Designing a minibinder against 2-C-methyl-D-erythritol 2,4-cyclodiphosphate synthase

The target is 2-C-methyl-D-erythritol 2,4-cyclodiphosphate synthase.

Target sequence: MMHSSKTNISYDFLSGIGFDVHALKLLDHDHHMMLCGIEVPTRYQLIAHSDGDVALHALVDALLGAIGAGDIGEHFPPSDLQWQNADSSQFVWQAMQLCHAKNAVLVNVDITVIGEHPKVGPHKSAMKEKLAQLLKLDPERINIKATTTEKLGFLGRSEGIAAQAIVSVKMPVKIT

Starting binder, the first baseline: DKKLEREMNELNRRFFEVVQKNGDEEAEEGATEIYSRYLKAPEEERKRLIALAKELLKEAEAQ

Predicted structure:
């Protein structure tokens, strides 16, 4: 029986989905929020224990989901003071280390930011560059989209901002 | 044990900072390998791996 041969390795393709939302506070001055790993100009402040990057949080949940490792709250509990003001890129980096531990290889990422503000379009290139660097993934495998709720609901009233993420990974199957 | 988890989390934060600052591929590979072994290890091996991570980090932070 052959073991450790390349001809005996097959892959499963698995997906993970993430969703996150944070409250917004309107400021009377210009500010920057963290979104998709970069500073984005806005007058809205994210209300969170970490830097509040809602897109990276959704991405972490998607990565954890793809490898069956639970959710962001299990790994980085908001009640744990060590994560206060934490850089959400660190959560992504640690989620990628968990993927490595399971021999999972990231294939693609698709992120949707949901809210009226800030406008995402002008920042997509910088966001893709940052995510490609952080994930060690070809920028052509990363997509960032934005939509509003047509001014409906709490997202449409700018009381919050949300993000969804989906990732796909490939994982080797056991060789018998 | 939550004490070991907090120690490992702090080491991972410091590794992240070094890797982001310097692009230190050797430190990143070492940190990733140690963490992969840590996740699969029983408690006594985890203590050894934390000690190993501390030594690797000390070298990486010194450049």
């Amino acid at each position: 029986m052959m073991h450790s041969s390349k001809t005996n390795i097959s892959y499963d393709f698995l997906s993970g989905i993430g969703f996150d939302v944070h409250a917004l506070k309107l400021l009377d001055h210009d500010h920057h929020m963290m979104l998709c790993g970069i500073e984005v100009p806005t007058r809205y402040q994210l209300i969170a224990h970490s830097d509040g990057d809602v897109a990276l949080h959704a991405l972490v949940d998607a990565l954890l989901g793809a490898i069956g490792a639970g959710d962001i709250g299990e790994h980085f509990p908001p009640s744990d003071l060590q994560w206060q003001n934490a850089d959400s890129s660190q959560f992504v980096w640690q989620a990628m280390q968990l993927c490595h531990a399971k021999n999972a290889v990231l294939v693609n990422v698709d992120i949707t930011v949901i809210g009226e503000h800030p406008k995402v379009g002008p920042h997509k290139s910088a966001m893709k560059e940052k995510l490609a660097q952080l994930l060690k993934l070809d920028p052509e495998r990363i997509n960032i989209k934005a939509t509003t709720t047509e001014k409906l609901g709490f997202l449409g009233r700018s009381e919050g901002i949300a993000a969804q993420a989906i990732v796909s990974v490939k994982m080797p199957v056991k060789i018998t | 044990d939550k004490k070991l988890e907090r120690e490992m989390n702090e080491l991972n934060r410091r590794f992240f900072e070094v890797v982001q600052k310097n692009g230190d591929e050797e430190a990143e590979e070492g940190a990733t390998e140690i963490y992969s072994r840590y996740l699969k290890a029983p408690e006594e091996e985890r203590k050894r791996l934390i000690a190993l991570a501390k030594e690797l980090l000390k070298e990486a932070e010194a450049q």

All structures and binding effects described here are computed, and none has been measured.

1. The first candidate changes binder Asn12 to Trp, Arg13 to Asp, Thr32 to Leu and Ser36 to Ile. The old residues rest against target Gln94, Gln90, His100 and Ala101, respectively. Is this likely to harm binding? Result: Yes, the predicted harm is large, and the baseline stays. No reliable bound structure emerges. The bulkier side chains may crowd the interface, but no single replacement can be blamed.

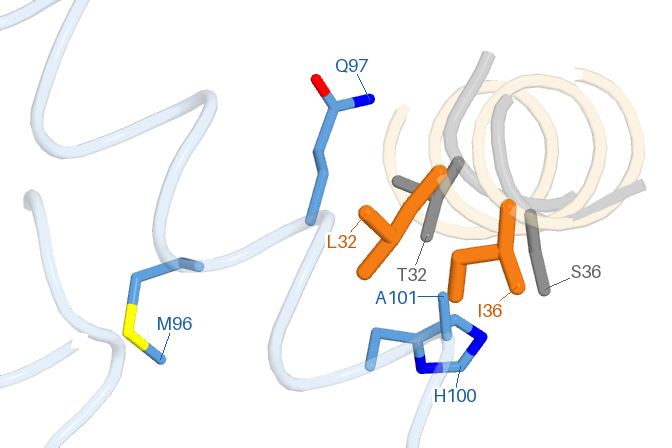
Binder Thr32 to Leu and Ser36 to Ile are overlaid on the baseline pose, with old side chains gray, new ones orange and target residues, including Gln97, His100 and Ala101, blue. Throughout, dashed lines are the polar contacts of just the one model drawn; some don't hold up in repeat predictions, and the text doesn't count them.

2. This candidate changes binder Asn12 to Ser, Phe16 to Tyr, Glu29 to Ala and Ser36 to Ala. Asn12 touches target Gln94, Phe16 covers target Ser89, Gln90 and Trp93, Ser36 meets target Ala101, and Glu29 has no steady partner. Before it is ordered, should weaker binding be expected? Result: Yes, predicted binding suffers, and the baseline stays. The replaced positions keep their partners and binder Thr32 gains a hydrogen bond to target Gln97, so the contacts do not explain the decline.

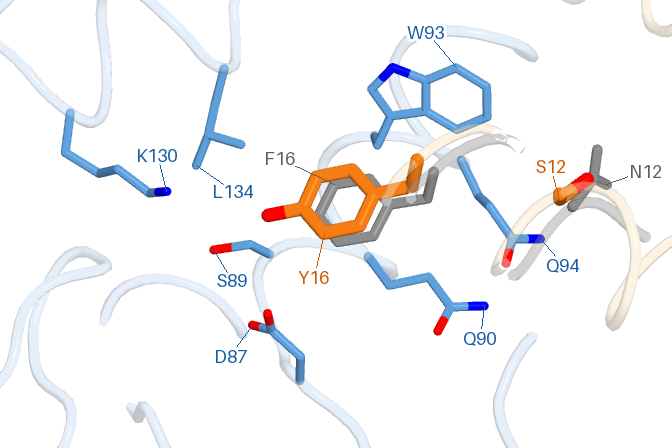
Binder Phe16 to Tyr and Asn12 to Ser appear with target Ser89, Gln90, Trp93 and Gln94.

3. Binder Glu28, in helix 2, hydrogen-bonds to target Trp93 and forms a salt bridge with target Lys136. Does changing Glu28 to Tyr outperform the baseline? Result: No, predicted binding is on par, and the replacement is not kept. The ring lies against the same target residues. Binder Val19 takes over from Phe15 against target Trp93, and binder Thr32 bonds to target Gln97. Aromatic packing may roughly repay the lost polar interactions.

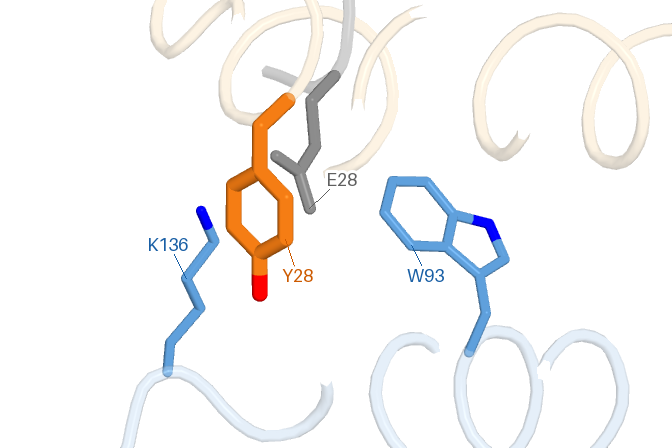
Binder Glu28 to Tyr appears with target Trp93 and Lys136.

4. This candidate changes binder Arg6 to Met, Phe16 to Tyr, Glu28 to Asp and Ala31 to Arg. Arg6 grazes target Gln82, and Ala31 grazes target Trp93 and Gln97. Phe16 covers target Ser89, Gln90 and Trp93, while Glu28 engages target Trp93 and Lys136. Is harm to binding likely? Result: Yes, predicted binding is far worse, and the baseline stays. The binder cannot be placed with confidence. A long, charged arginine may fit poorly beside target Trp93, though its effect is not isolated.

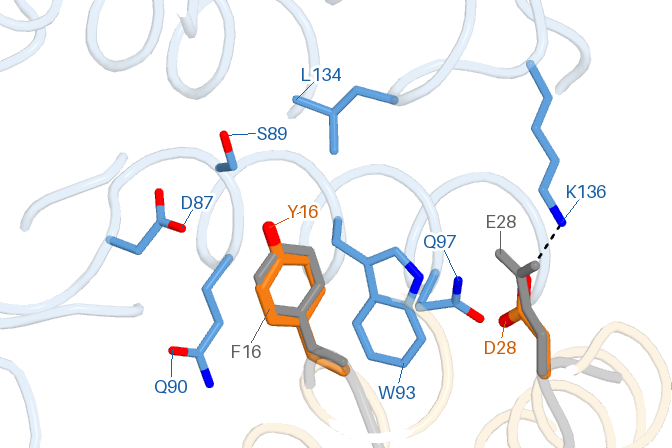
Binder Phe16 to Tyr and Glu28 to Asp appear with target Gln90, Trp93 and Lys136.

5. Binder Phe16, in helix 1, lies against target Ser89, Gln90 and Trp93. Before Phe16 to Leu goes on the order sheet, is it expected to hurt binding? Result: No, it is predicted to help greatly, and this becomes the baseline. Leucine still meets target Gln90 and Trp93, while binder Asn9 gains hydrogen bonds to target Gln82 and Gln94 and a backbone-mediated bond with Gln90. Binder Arg13 loosens from target Gln90, and target Trp93 loses its contacts with binder Phe15 and Glu28. The smaller hydrophobic side chain probably lets helix 1 settle more favorably.

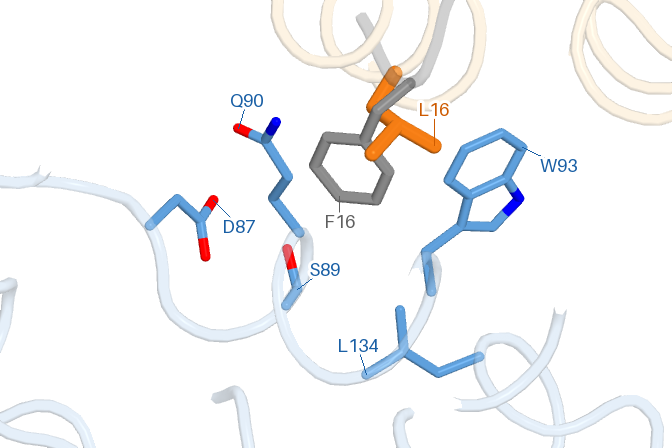
Binder Phe16 to Leu appears with target Ser89, Gln90 and Trp93.

6. Binder Asn9, in helix 1, rests on target Trp83 and bonds with target Gln82, Gln90 and Gln94. Is it correct that Asn9 to Gln outperforms the baseline? Result: No, it is predicted to underperform badly and is dropped. No dependable complex emerges. Glutamine carries the same amide one carbon farther out, which suggests that this site needs asparagine's shorter reach.

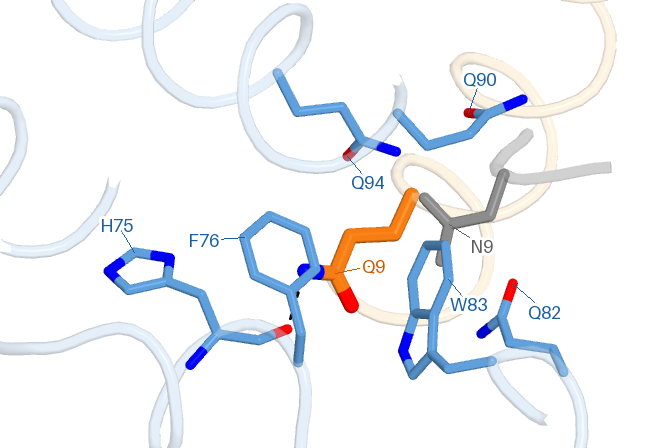
Binder Asn9 to Gln appears with target Gln82, Trp83, Gln90 and Gln94.

7. This candidate changes binder Leu16 to Thr, Thr32 to His and Leu39 to Gln. Leu16 contacts target Gln90 and Trp93, Thr32 brushes target Trp93 and Gln97, and Leu39 sits against target Gln97 and Leu98. Is this likely to be harmful? Result: Yes, predicted binding falls sharply, and the baseline stays. The binder's placement becomes uncertain. Making both leucines polar plausibly weakens hydrophobic packing, although the effects cannot be separated.

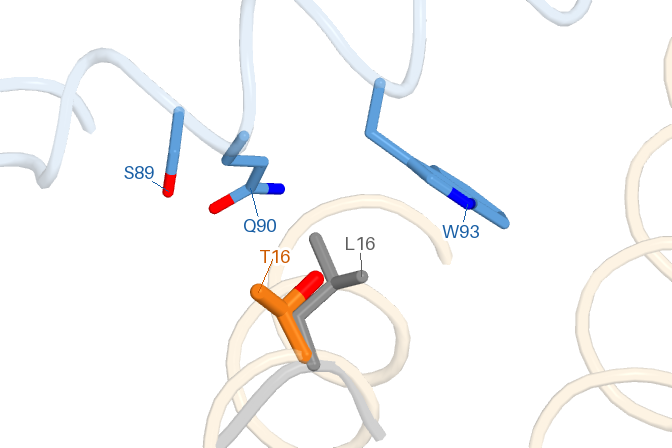
Binder Leu16 to Thr is overlaid on the baseline pose beside target Ser89, Gln90 and Trp93.

8. This candidate changes binder Arg13 to Tyr, Gln20 to Leu and Tyr35 to Trp. Arg13 grazes target Gln90, Gln20 hydrogen-bonds to target Ser89, and Tyr35 lies across target Trp93, Gln94 and Gln97, bonding to Gln94. Should someone ordering it expect binding to suffer? Result: Yes, the predicted loss is large, and the baseline stays. No trustworthy pose is found. Tryptophan may be too bulky for the tyrosine's place, but the other replacements could contribute.

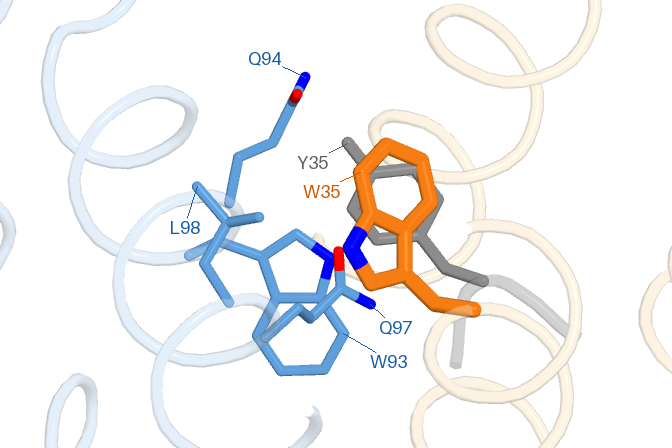
Binder Tyr35 to Trp appears with target Trp93, Gln94 and Gln97.

9. Binder Leu16 nestles against target Gln90 and Trp93. Does Leu16 to Ile outperform the baseline? Result: No, it is predicted to underperform, so leucine stays. Isoleucine keeps those partners, and binder Asn12 and Arg13 gain packing against target Gln94 and Gln90, respectively. The contacts do not account for the loss, though branching next to the backbone generally suits a helix less well.

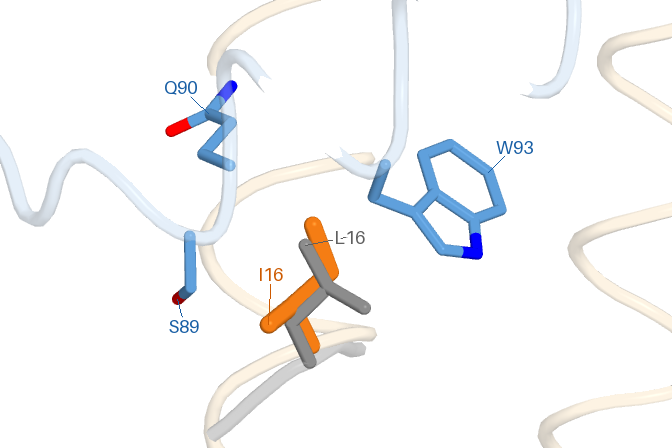
Binder Leu16 to Ile appears with target Ser89, Gln90 and Trp93.

10. This candidate changes binder Lys3 to Glu, Gln20 to Met, Glu28 to Tyr and Glu43 to Pro. Gln20 hydrogen-bonds to target Ser89, Glu28 pairs with target Lys136, and the others lack steady target contacts. Is this likely to harm binding? Result: No, a benefit is predicted, and all four replacements enter the baseline. Met20 reaches target Lys130, Gln133 and Leu134. Tyr28 lies against target Trp93 and Lys136 and bonds to the backbone of target Leu134. Flexible, nonpolar methionine plausibly suits this new patch. Tyr28 alone is neutral in candidate 3, but on a different baseline, so the credit stays with the group.

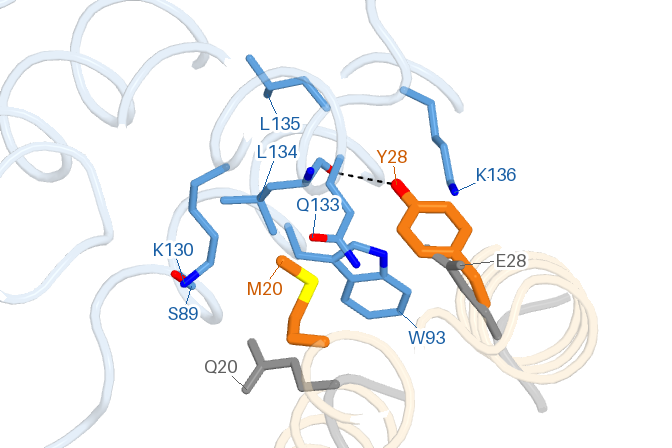
Binder Glu28 to Tyr and Gln20 to Met appear with target Trp93, Lys130, Gln133, Leu134 and Lys136.

11. This candidate changes binder Arg13 to Gln, Ala31 to Val, Tyr35 to Leu and Lys40 to Leu. Arg13 brushes target Gln90, Ala31 meets target Trp93, and Lys40 meets target Ala101. Tyr35 spans target Trp93, Gln94 and Gln97, bonding to Gln94. Before ordering, should a loss be expected? Result: Yes, predicted binding suffers greatly, and the baseline stays. No convincing complex forms in the model. Losing the tyrosine's ring and hydroxyl, or crowding target Trp93 with valine, could be responsible.

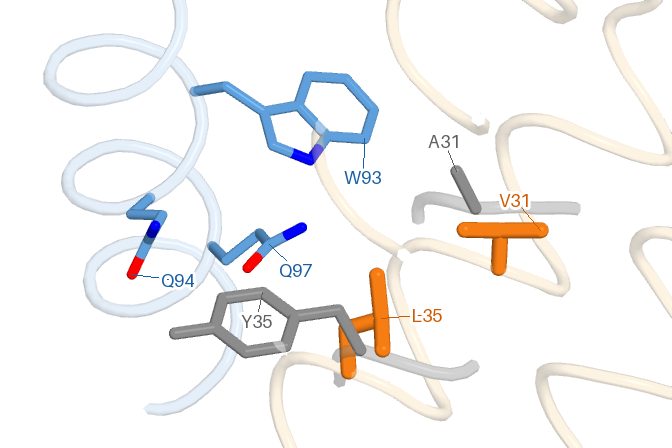
Binder Tyr35 to Leu and Ala31 to Val appear with target Trp93, Gln94 and Gln97.

12. This candidate changes binder Arg6 to Asn, Arg13 to His and Tyr35 to Phe. Arg6 skims target Asp80 and Gln82, Arg13 skims target Gln90, and Tyr35 bonds to target Gln94 while also touching Trp93 and Gln97. Does it outperform the baseline? Result: No, predicted binding is weaker, and the baseline stays. Asn6 remains marginal and His13 bonds to target Gln90, but Phe35 retains only target Gln97. Among other shifts, binder Asn9 and Asn12 lose bonds with target Gln90 and Gln94, respectively. The tyrosine hydroxyl probably matters, though it is not tested alone.

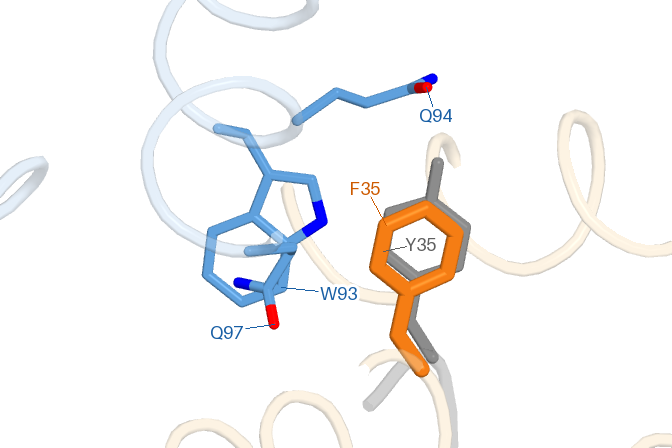
Binder Tyr35 to Phe appears with target Trp93, Gln94 and Gln97.

13. This candidate changes binder Asn9 to Leu, Gly23 to Leu, Tyr35 to Glu and Lys40 to Arg. Asn9 bonds with target Gln82, Gln90 and Gln94, and Tyr35 covers target Trp93, Gln94 and Gln97. Gly23, in a loop, grazes target Gln133, and Lys40 meets target Ala101. Is harm likely? Result: Yes, predicted binding is much worse, and the baseline stays. The model gives no reliable placement. Removing both Asn9 and Tyr35 may dismantle the hydrogen bonding around target Gln94.

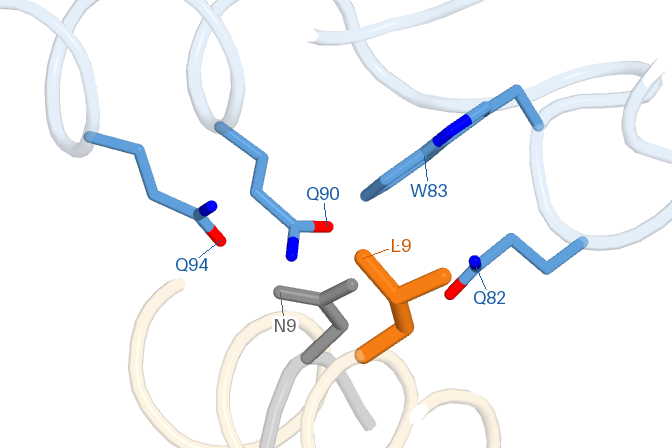
Binder Asn9 to Leu is overlaid on the baseline pose beside target Gln82, Trp83, Gln90 and Gln94.

14. Binder Lys40, in helix 2, leans on target Ala101. Before Lys40 to Arg is ordered alone, is it expected to hurt? Result: No, it is predicted to be essentially neutral, and lysine stays. Arginine only brushes target Ala101, suggesting that this contact contributes little.

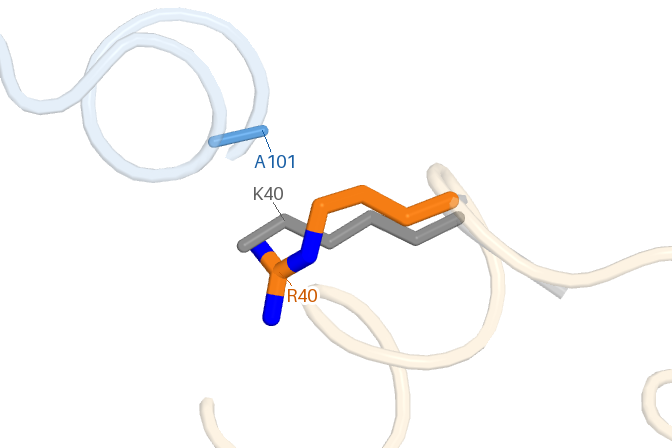
Binder Lys40 to Arg appears with target Ala101.

15. Binder Asn9 still touches target Trp83 and bonds with target Gln82, Gln90 and Gln94. Does Asn9 to Gln outperform the present baseline? Result: No, it is predicted to fall far short, and asparagine stays. Glutamine keeps target Trp83 and Gln94 but loses the bonds with Gln82 and Gln90. Binder Arg13 and Thr32 gain contacts, while Tyr28 loses its bond to target Leu134 and Tyr35 loses packing against target Trp93 and Gln94. The extra length seems to disturb both helices.

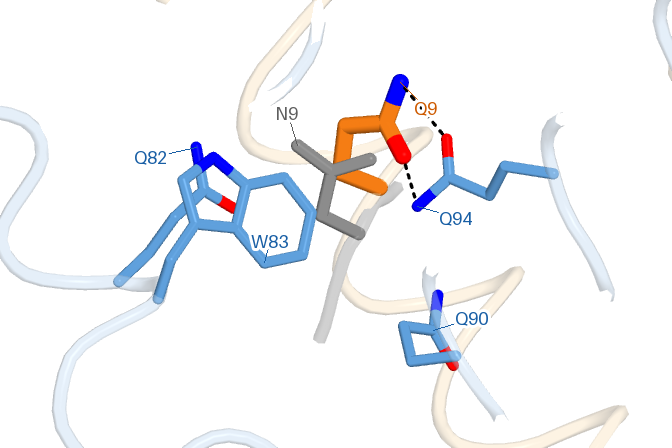
Binder Asn9 to Gln appears among target Gln82, Trp83, Gln90 and Gln94.

16. This candidate changes binder Ala27 to Val, Glu29 to Asp and Tyr38 to Phe, all helix 2 positions without steady target contacts. Is this likely to harm binding? Result: No, it is predicted to help, and all three replacements join the baseline. Asp29 forms a salt bridge with target Lys136, while Val27 and Phe38 stay off the interface. Binder Asn12 moves its bond from target Gln94 to Gln97, and binder Arg13 settles against target Gln90. Target Trp93 gains binder Phe15 but loses Asn12 and Tyr35. The charge pair may explain the gain, though changes within the binder could also contribute.

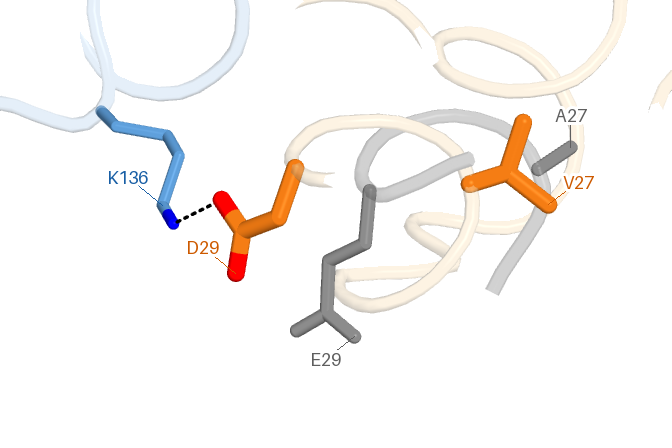
Binder Glu29 to Asp and Ala27 to Val appear with target Lys136.

17. Binder Asn12, in helix 1, hydrogen-bonds to target Gln97. Before Asn12 to Ser goes on the order sheet, should it be expected to hurt? Result: Yes, predicted binding suffers, and asparagine stays. Serine keeps that bond and adds bonding with target Trp93, but binder Phe15 loses its packing there. The lost packing may outweigh the added hydrogen bonds.

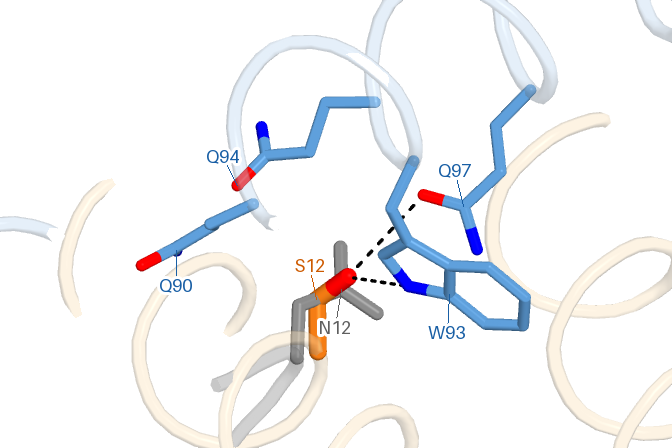
Binder Asn12 to Ser appears with target Trp93, Gln94 and Gln97.

18. This candidate changes binder Leu16 to Phe, Met20 to Gln, Asp29 to Glu and Pro42 to Gly. Leu16 contacts target Ser89, Gln90 and Trp93, and Met20 contacts target Lys130, Gln133 and Leu134. Asp29 pairs with target Lys136, and Pro42, in a loop, has no steady partner. Does it outperform the baseline? Result: No, predicted binding is far weaker, and the baseline stays. Phe16 additionally reaches target Leu134, but Gln20 only grazes target Lys130 and the salt bridge disappears. Binder Asn9, Phe15 and Val19 also lose contacts. Undoing parts of several earlier gains probably explains the drop.

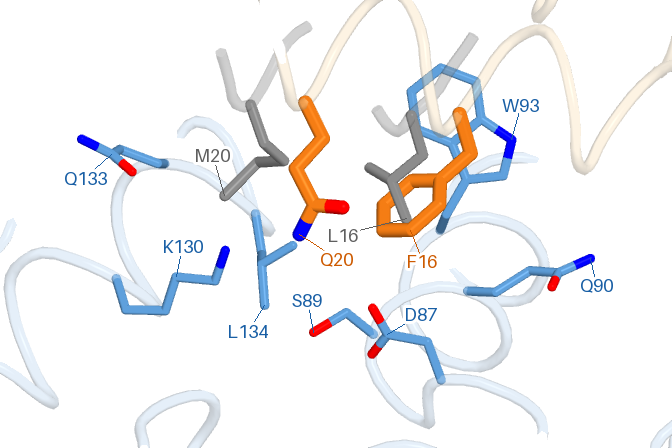
Binder Leu16 to Phe and Met20 to Gln appear with target Trp93, Lys130, Gln133 and Leu134.

The best design is candidate 16, which also carries the replacements from candidates 5 and 10. Its interface is modelled with confidence, and its predicted binding is far better than that of the starting binder.

Final sequence: DKELEREMNELNRRFLEVVMKNGDEEVYDGATEIYSRFLKAPPEERKRLIALAKELLKEAEAQ

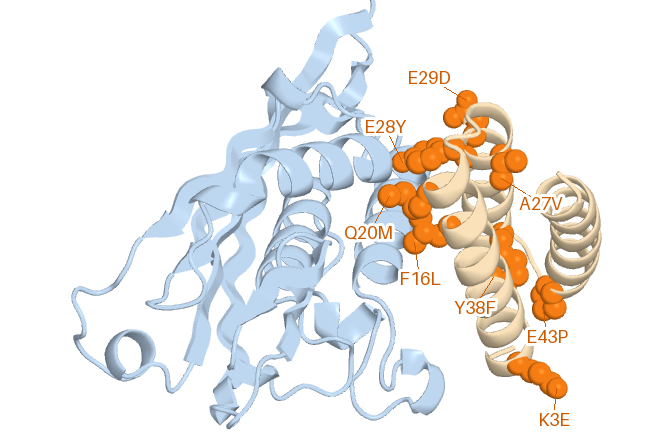
The final complex shows the target in pale blue and the binder in pale orange, with side chains that differ from the start as orange spheres.

The predictions favor a binder that surrounds target Trp93 with nonpolar packing and offers hydrogen bonds to the neighboring glutamines. On binder helix 1, single replacements give the clearest evidence: Asn9 supplies a short amide for target Gln82 and Gln94, Asn12 is preferred to serine near target Gln97, and Leu16 is preferred to phenylalanine or isoleucine against target Trp93.

Grouped replacements suggest, less firmly, a flexible hydrophobic Met20 near target Leu134, an aromatic Tyr28 and acidic Asp29 beside target Lys136, a small Ala31 against target Trp93, a hydroxyl-bearing Tyr35 for target Gln94, and a nonpolar Leu39 against target Leu98. Binder position 40 accepts lysine or arginine. The predictions argue against lengthening Asn9, making position 16 aromatic or branched next to the backbone, and, more tentatively, replacing Tyr35 or adding bulk where helix 2 lies close to the target.